Designing a minibinder against a Carbonactinospora thermoautotrophica recombinase

The target was the resolvase/invertase-type recombinase catalytic domain-containing protein from Carbonactinospora thermoautotrophica.

Target sequence: MPPLVFGYVRASNVVDAATYVDRLQRAAVCEGMVLVDVFVERDSSHTAFFAMLDRLCFDEAEGVLVLAEQHWDDEFRMLAAQFIDDSGAWLYVVREVEHSS

Starting binder, 71 residues: MNVEEIIEMAREAKRSGLQATPEGYEYVREKVGAETYDKVEKEAKENYPDIRSPLAFGQVFMFVLSEILKQ

Predicted structure:
Amino acid sequence: MPPLVFGYVRASNVVDAATYVDRLQRAAVCEGMVLVDVFVERDSSHTAFFAMLDRLCFDEAEGVLVLAEQHWDDEFRMLAAQFIDDSGAWLYVVREVEHSS
Amino acid sequence: MNVEEIIEMAREAKRSGLQATPEGYEYVREKVGAETYDKVEKEAKENYPDIRSPLAFGQVFMFVLSEILKQ
């Protein structure tokens, strides 16, 4: 059975959110994963992130996909990585596909 | 206390089997101080009322702690 994963994106509007979700979906297909839900964080809030962690603690997914350009600040990034690991999940950072850059 | 120290505190609790246990709560309370602990717990519950998992609430607690310590 393929790995079930969540996505997490930060987006201030619906159009950007849809673009980011599409990129996560394409990466999931490429990696043979099933993207079962995406958590969208608006503003500077962390509500969606912790809602995702709660669901990970109930084993609803085994991994989390994020986009490389979706910067958490350095301090939150350290905490986020640790929190995902402690929830029993792994973090996969989707980088831009290099086109013979 | 900085983010790296918060992370190490969480890792020690995990290594000791104390996550989401009364003994673990007391360990954290001793490390951060009772007044700070109570303030962080109150803010975590107020800002994240829908968290169901005790483990996830512990993660919320550590995040709120990191935010309060920046002040």

Every structure and outcome here was computed rather than measured.

We began by changing the binder's isoleucine 7 to valine, arginine 11 to lysine and serine 53 to alanine. The outcome was a predicted gain in binding. In the first helix, Val7 touched less of the target, and Lys11 still rested against the target's Gln82 but without arginine's hydrogen bond. In a loop, Ala53 kept the backbone hydrogen bond to the target's Asp54 and the packing against Cys57 and Phe58. The binder's Gln19 also gained a hydrogen bond to the target's Asp86. No single change could be credited, and all three went into the running best.

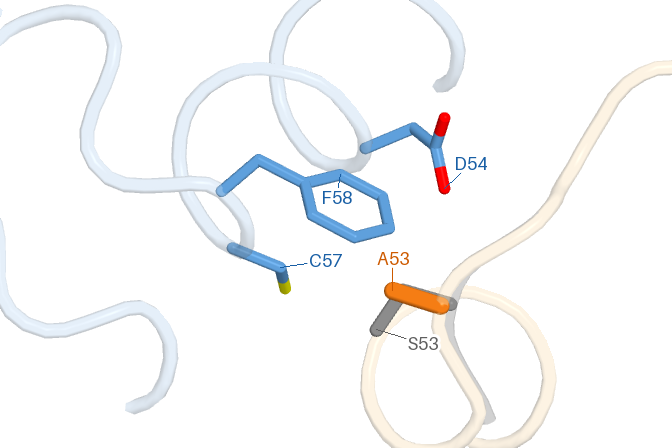
Serine 53 to alanine beside the target's Asp54, Cys57 and Phe58, with the old side chain gray, the new one orange and target residues blue. The close-ups each come from a single predicted structure, whose polar contacts are dashed; a bond that most other predictions lack is treated as absent in the text.

Next came valine 3 to leucine, leucine 55 to alanine and valine 60 to isoleucine. With these included, the binder was expected to fall far short of the running best. Leu3 reached the target's Leu79 and Ile60 stayed on its Phe50, but Ala55, in the fourth helix, all but let go of Cys57. Links to the target's Asp85 and Asp86 also disappeared, so the cost may have been spread out.

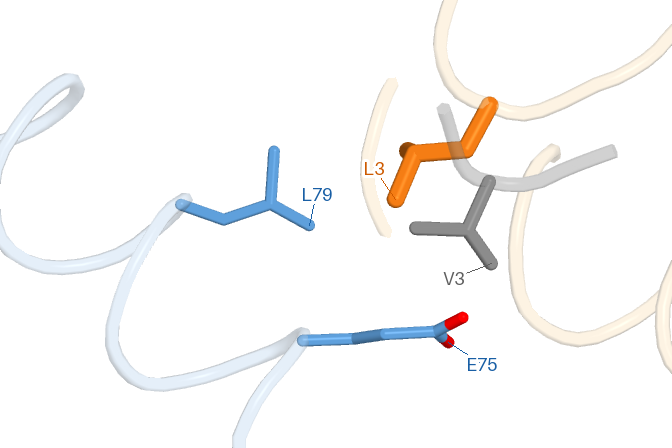
Valine 3 to leucine, with the target's Glu75 and Leu79.

We then changed lysine 14 to arginine, valine 28 to isoleucine and glycine 58 to methionine. Relative to the running best, this variant probably bound far better. Arg14 kept the salt bridges to the target's Asp85 and Asp86 and added packing against Asp86, as its broad, flat tip allows. Ile28 and Met58 made no lasting target contact, though replacing glycine might have steadied the fourth helix. All three were carried forward.

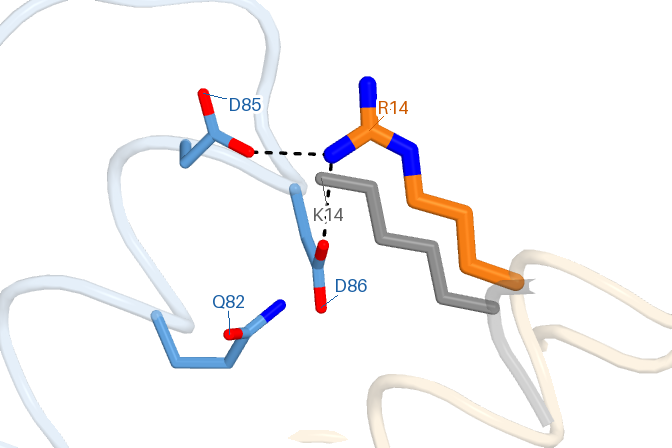
Lysine 14 to arginine, with the target's Gln82, Asp85 and Asp86.

Another variant combined arginine 14 to lysine, alanine 53 to serine and methionine 58 to aspartate. It seemed to leave predicted affinity much lower. Lys14 held the salt bridges but lost the packing on the target's Asp86, while Ser53 kept alanine's contacts. Asp58 stayed clear of the target, but aspartate is a poor helix former. With some contacts gained elsewhere, the interface did not explain so large a drop.

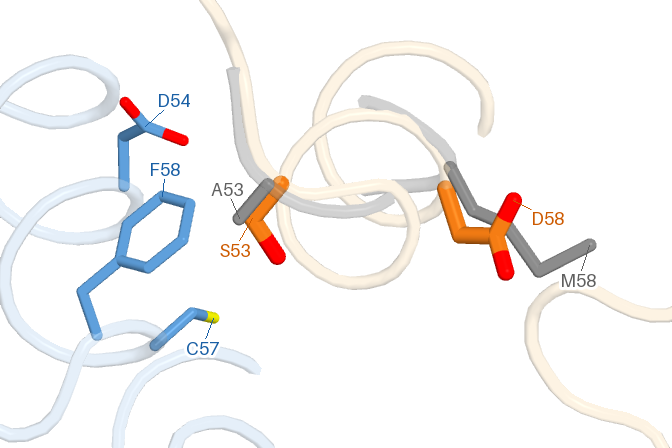
Alanine 53 to serine and methionine 58 to aspartate, with the target's Asp54, Cys57 and Phe58.

In the second helix, we changed tyrosine 27 to phenylalanine. Per the model, binding moved neither up nor down. Neither ring stayed in contact with the target, so the hydroxyl presumably mattered little. Tyrosine was retained.

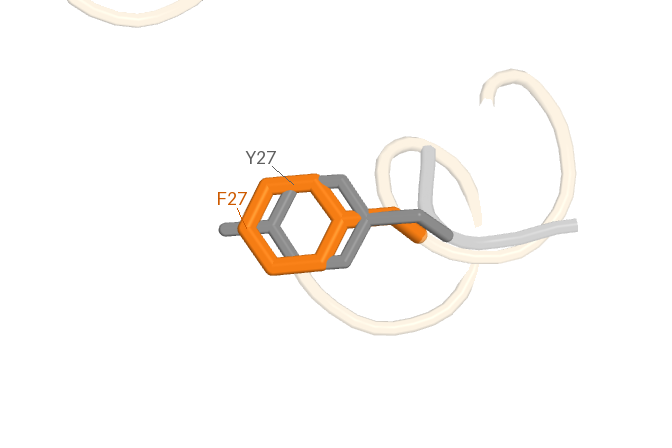
Tyrosine 27 to phenylalanine, with no target residue near enough to draw.

Back in the first helix, we tried alanine 10 to leucine. Next to the running best, this variant was predicted to bind better. Alanine had only grazed the target, whereas leucine settled against its Gln82 and Phe83. The binder's Met62 and Phe63 also picked up contact with Phe83, suggesting that leucine completed a hydrophobic cluster around that ring. Leu10 joined the running best.

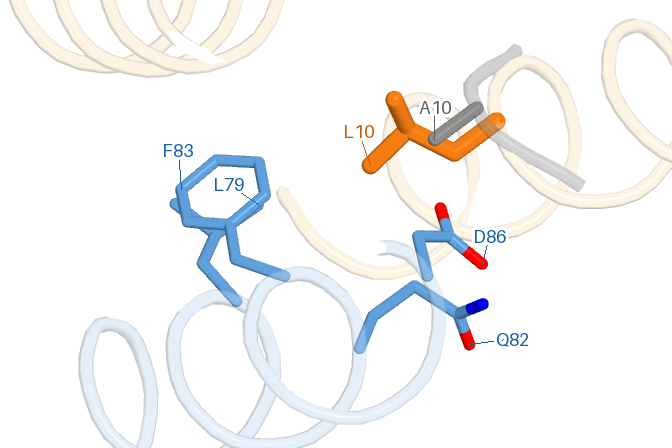
Alanine 10 to leucine, with the target's Leu79, Gln82, Phe83 and Asp86.

Then came leucine 10 to alanine, lysine 11 to arginine and alanine 53 to serine. The computed outcome was a large loss of binding. Ala10 no longer reached the target's Phe83, while Arg11 and Ser53 made the same contacts as their predecessors. The missing leucine was the visible suspect, though the other changes may have contributed.

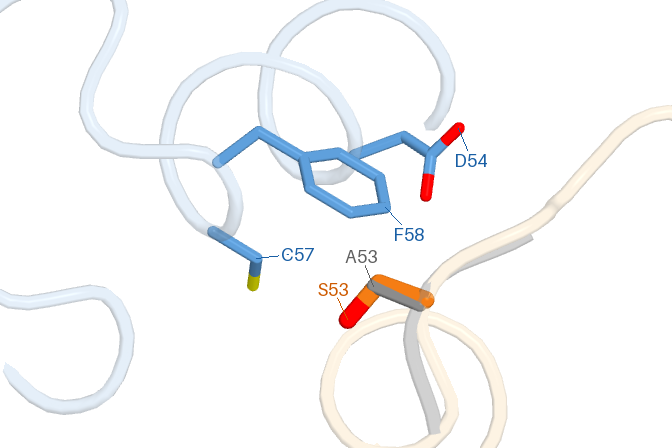
Alanine 53 to serine, with the target's Asp54, Cys57 and Phe58.

We tested alanine 53 to glycine by itself. With glycine there, the binder was expected to trail the running best by a wide margin. The position lost both its backbone hydrogen bond to the target's Asp54 and its packing on Cys57 and Phe58. Removing the methyl group probably cost packing and loosened the loop as well.

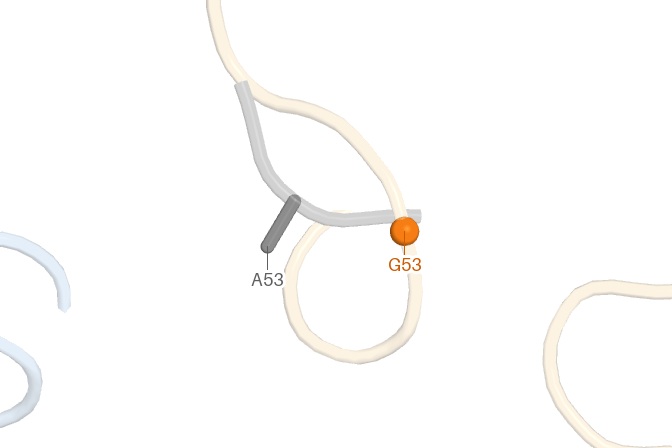
Alanine 53 to glycine, with the old binder laid onto the new pose and no target residue near enough to draw.

The next variant carried valine 3 to threonine, glutamine 19 to serine and arginine 52 to tryptophan. It probably bound far worse than the running best. Thr3 kept its contacts but brought a hydroxyl to the target's greasy Met78 and Leu79. The shorter Ser19 lost the hydrogen bond to Asp86, and Trp52 gave up the salt bridge to Asp54. Any of these could have mattered.

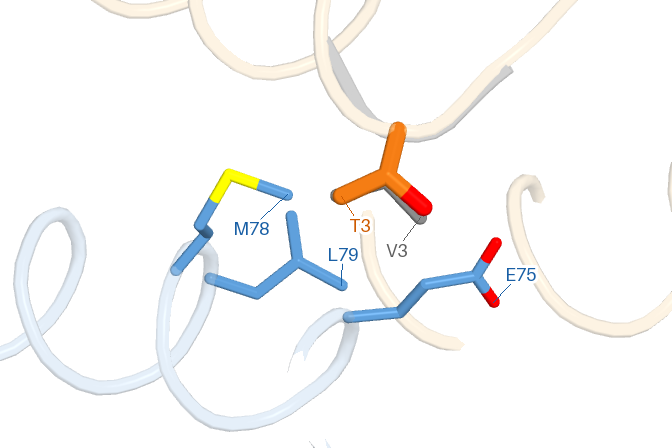
Valine 3 to threonine, with the target's Glu75, Met78 and Leu79.

In the fourth helix, we changed glutamine 59 to isoleucine. This appeared to leave modelled affinity far lower. Glutamine had packed against the target's Leu53 and Phe83 while hydrogen bonding to Ser87 and the Phe83 backbone. Isoleucine's side chain cannot make such bonds, which may be why the model could no longer place the binder reliably.

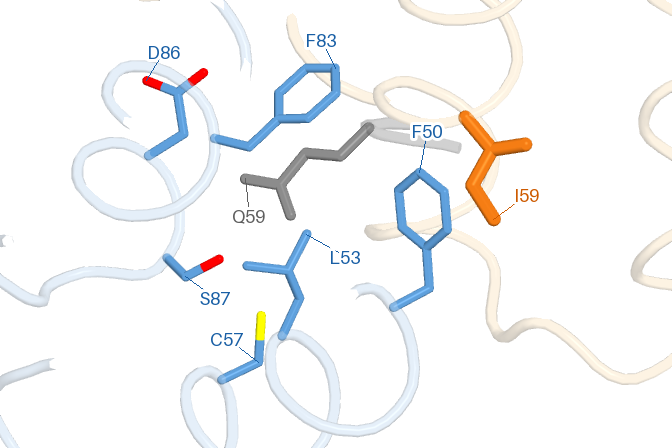
Glutamine 59 to isoleucine, with the target's Phe50, Leu53, Cys57, Phe83, Asp86 and Ser87.

Returning to the loop, we tried alanine 53 to leucine. Per the model, binding moved sharply downward. Leucine still lay against the target's Cys57 and Phe58, but the backbone hydrogen bond to Asp54 was gone, and the binder's Leu10, Gln19 and Ala56 lost contacts too. Its bulk likely kept the loop from seating closely.

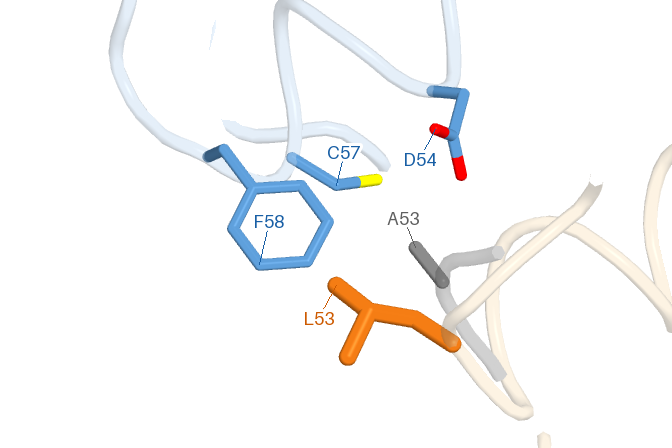
Alanine 53 to leucine, with the target's Asp54, Cys57 and Phe58.

We next changed valine 7 to threonine. Beside the running best, this variant was predicted to bind worse. Valine had packed against the target's Met78 and Gln82, whereas threonine only brushed Leu79 and Gln82. The two side chains have similar shapes, so polarity was the likely cause.

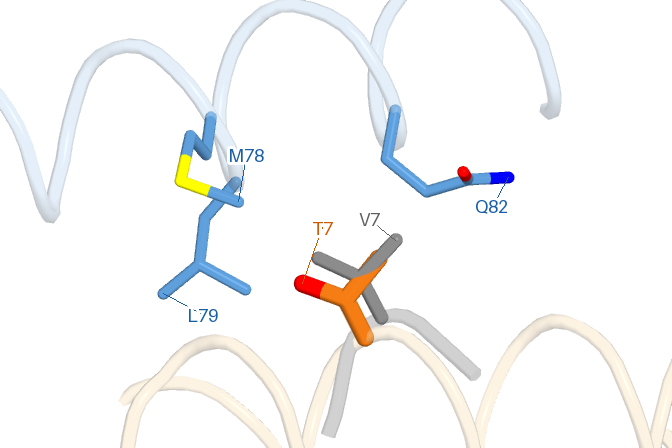
Valine 7 to threonine, with the target's Met78, Leu79 and Gln82.

Then we combined leucine 10 to alanine, leucine 55 to phenylalanine and phenylalanine 63 to glutamate. The predicted outcome was a steep loss of binding, with no trustworthy arrangement of the complex. Phe63 had sat among the target's His46, Phe50, Phe76 and Phe83, where a charge would be costly to bury. Still, shrinking Leu10 and enlarging the residue against the target's Cys57 could have shared the blame.

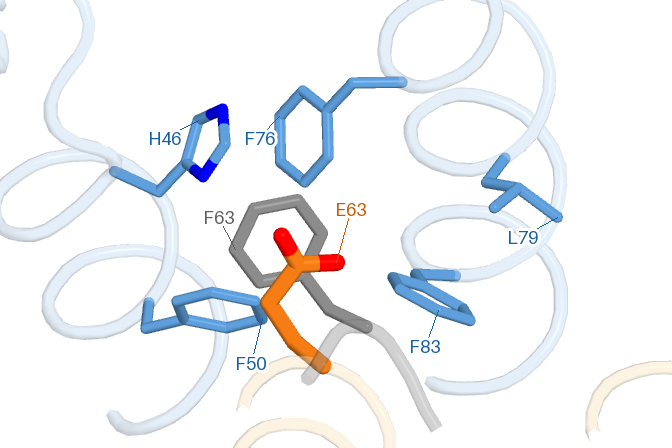
Phenylalanine 63 to glutamate, with the target's His46, Phe50, Phe76, Leu79 and Phe83.

Another variant carried arginine 14 to lysine, alanine 53 to asparagine and phenylalanine 63 to leucine. With these in place, the binder was expected to underperform the running best. Lys14 again lost the packing on the target's Asp86. Asn53 kept alanine's contacts and added a hydrogen bond to the Cys57 backbone. Leu63 touched the same aromatic residues as phenylalanine, though perhaps less snugly.

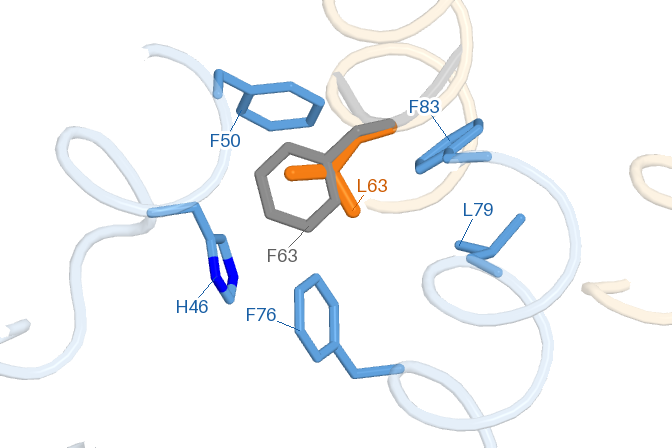
Phenylalanine 63 to leucine, with the target's His46, Phe50, Phe76, Leu79 and Phe83.

We also tried tyrosine 48 to phenylalanine, arginine 52 to glutamine and valine 60 to alanine. Relative to the running best, this probably bound about the same. Phe48 and Ala60 both stayed against the target's Phe50, although the binder's Ile51 lost its contacts. Gln52 gave up the salt bridge to the target's Asp54 but kept the backbone hydrogen bond, suggesting that the charge was dispensable here. These changes were not kept.

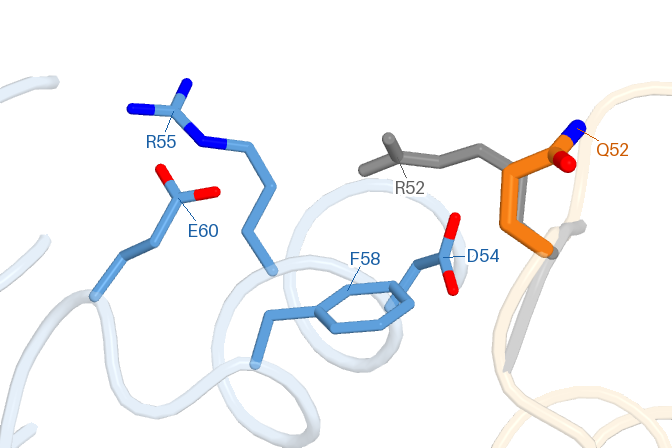
Arginine 52 to glutamine, with the target's Asp54, Arg55, Phe58 and Glu60.

We changed tyrosine 48 to threonine on its own. That seemed to leave predicted affinity much lower. Threonine lost touch with the target's Phe50 and the binder shifted, gaining some contacts but losing others along its first helix, including Arg14's salt bridge to the target's Asp85. Since phenylalanine had been tolerated, the ring probably helped position the binder.

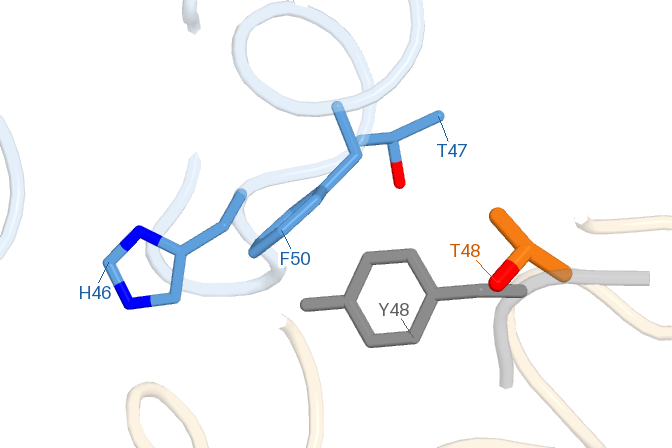
Tyrosine 48 to threonine, with the target's His46, Thr47 and Phe50.

The best design overall was the variant that introduced Leu10, which also carried Val7, Lys11, Arg14, Ile28, Ala53 and Met58. It was predicted to bind far better than the start, with a confidently modelled interface.

Final binder: MNVEEIVEMLKEARRSGLQATPEGYEYIREKVGAETYDKVEKEAKENYPDIRAPLAFMQVFMFVLSEILKQ

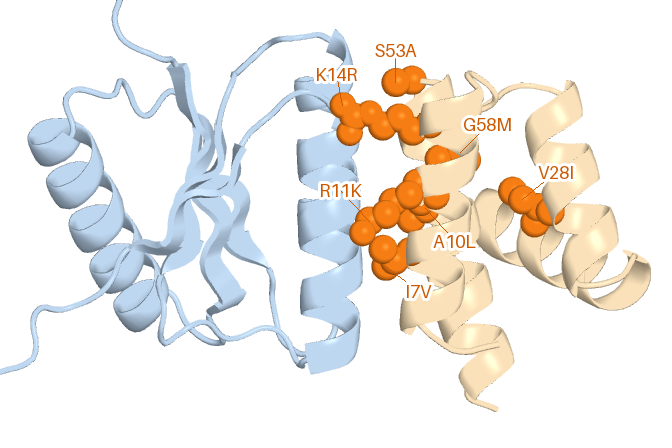
The whole final complex, with the target pale blue, the binder pale orange and side chains that differ from the start as orange spheres.

So what did this target want? The predictions favored hydrophobic cover for its helical face: leucine at binder position 10 against Phe83, valine at 7 near Met78, an aromatic ring at 48 against Phe50 and, less directly tested, phenylalanine at 63 in the aromatic pocket. Among polar contacts, they favored glutamine at 59, bonded to the target's Ser87 and Phe83 backbone, and probably arginine at 14, facing Asp85 and Asp86. At 53 they favored alanine, which packed while preserving the backbone hydrogen bond to the target's Asp54. They argued against glycine or leucine at 53, isoleucine at 59, threonine at 7 or 48 and, more tentatively, a charge at 63.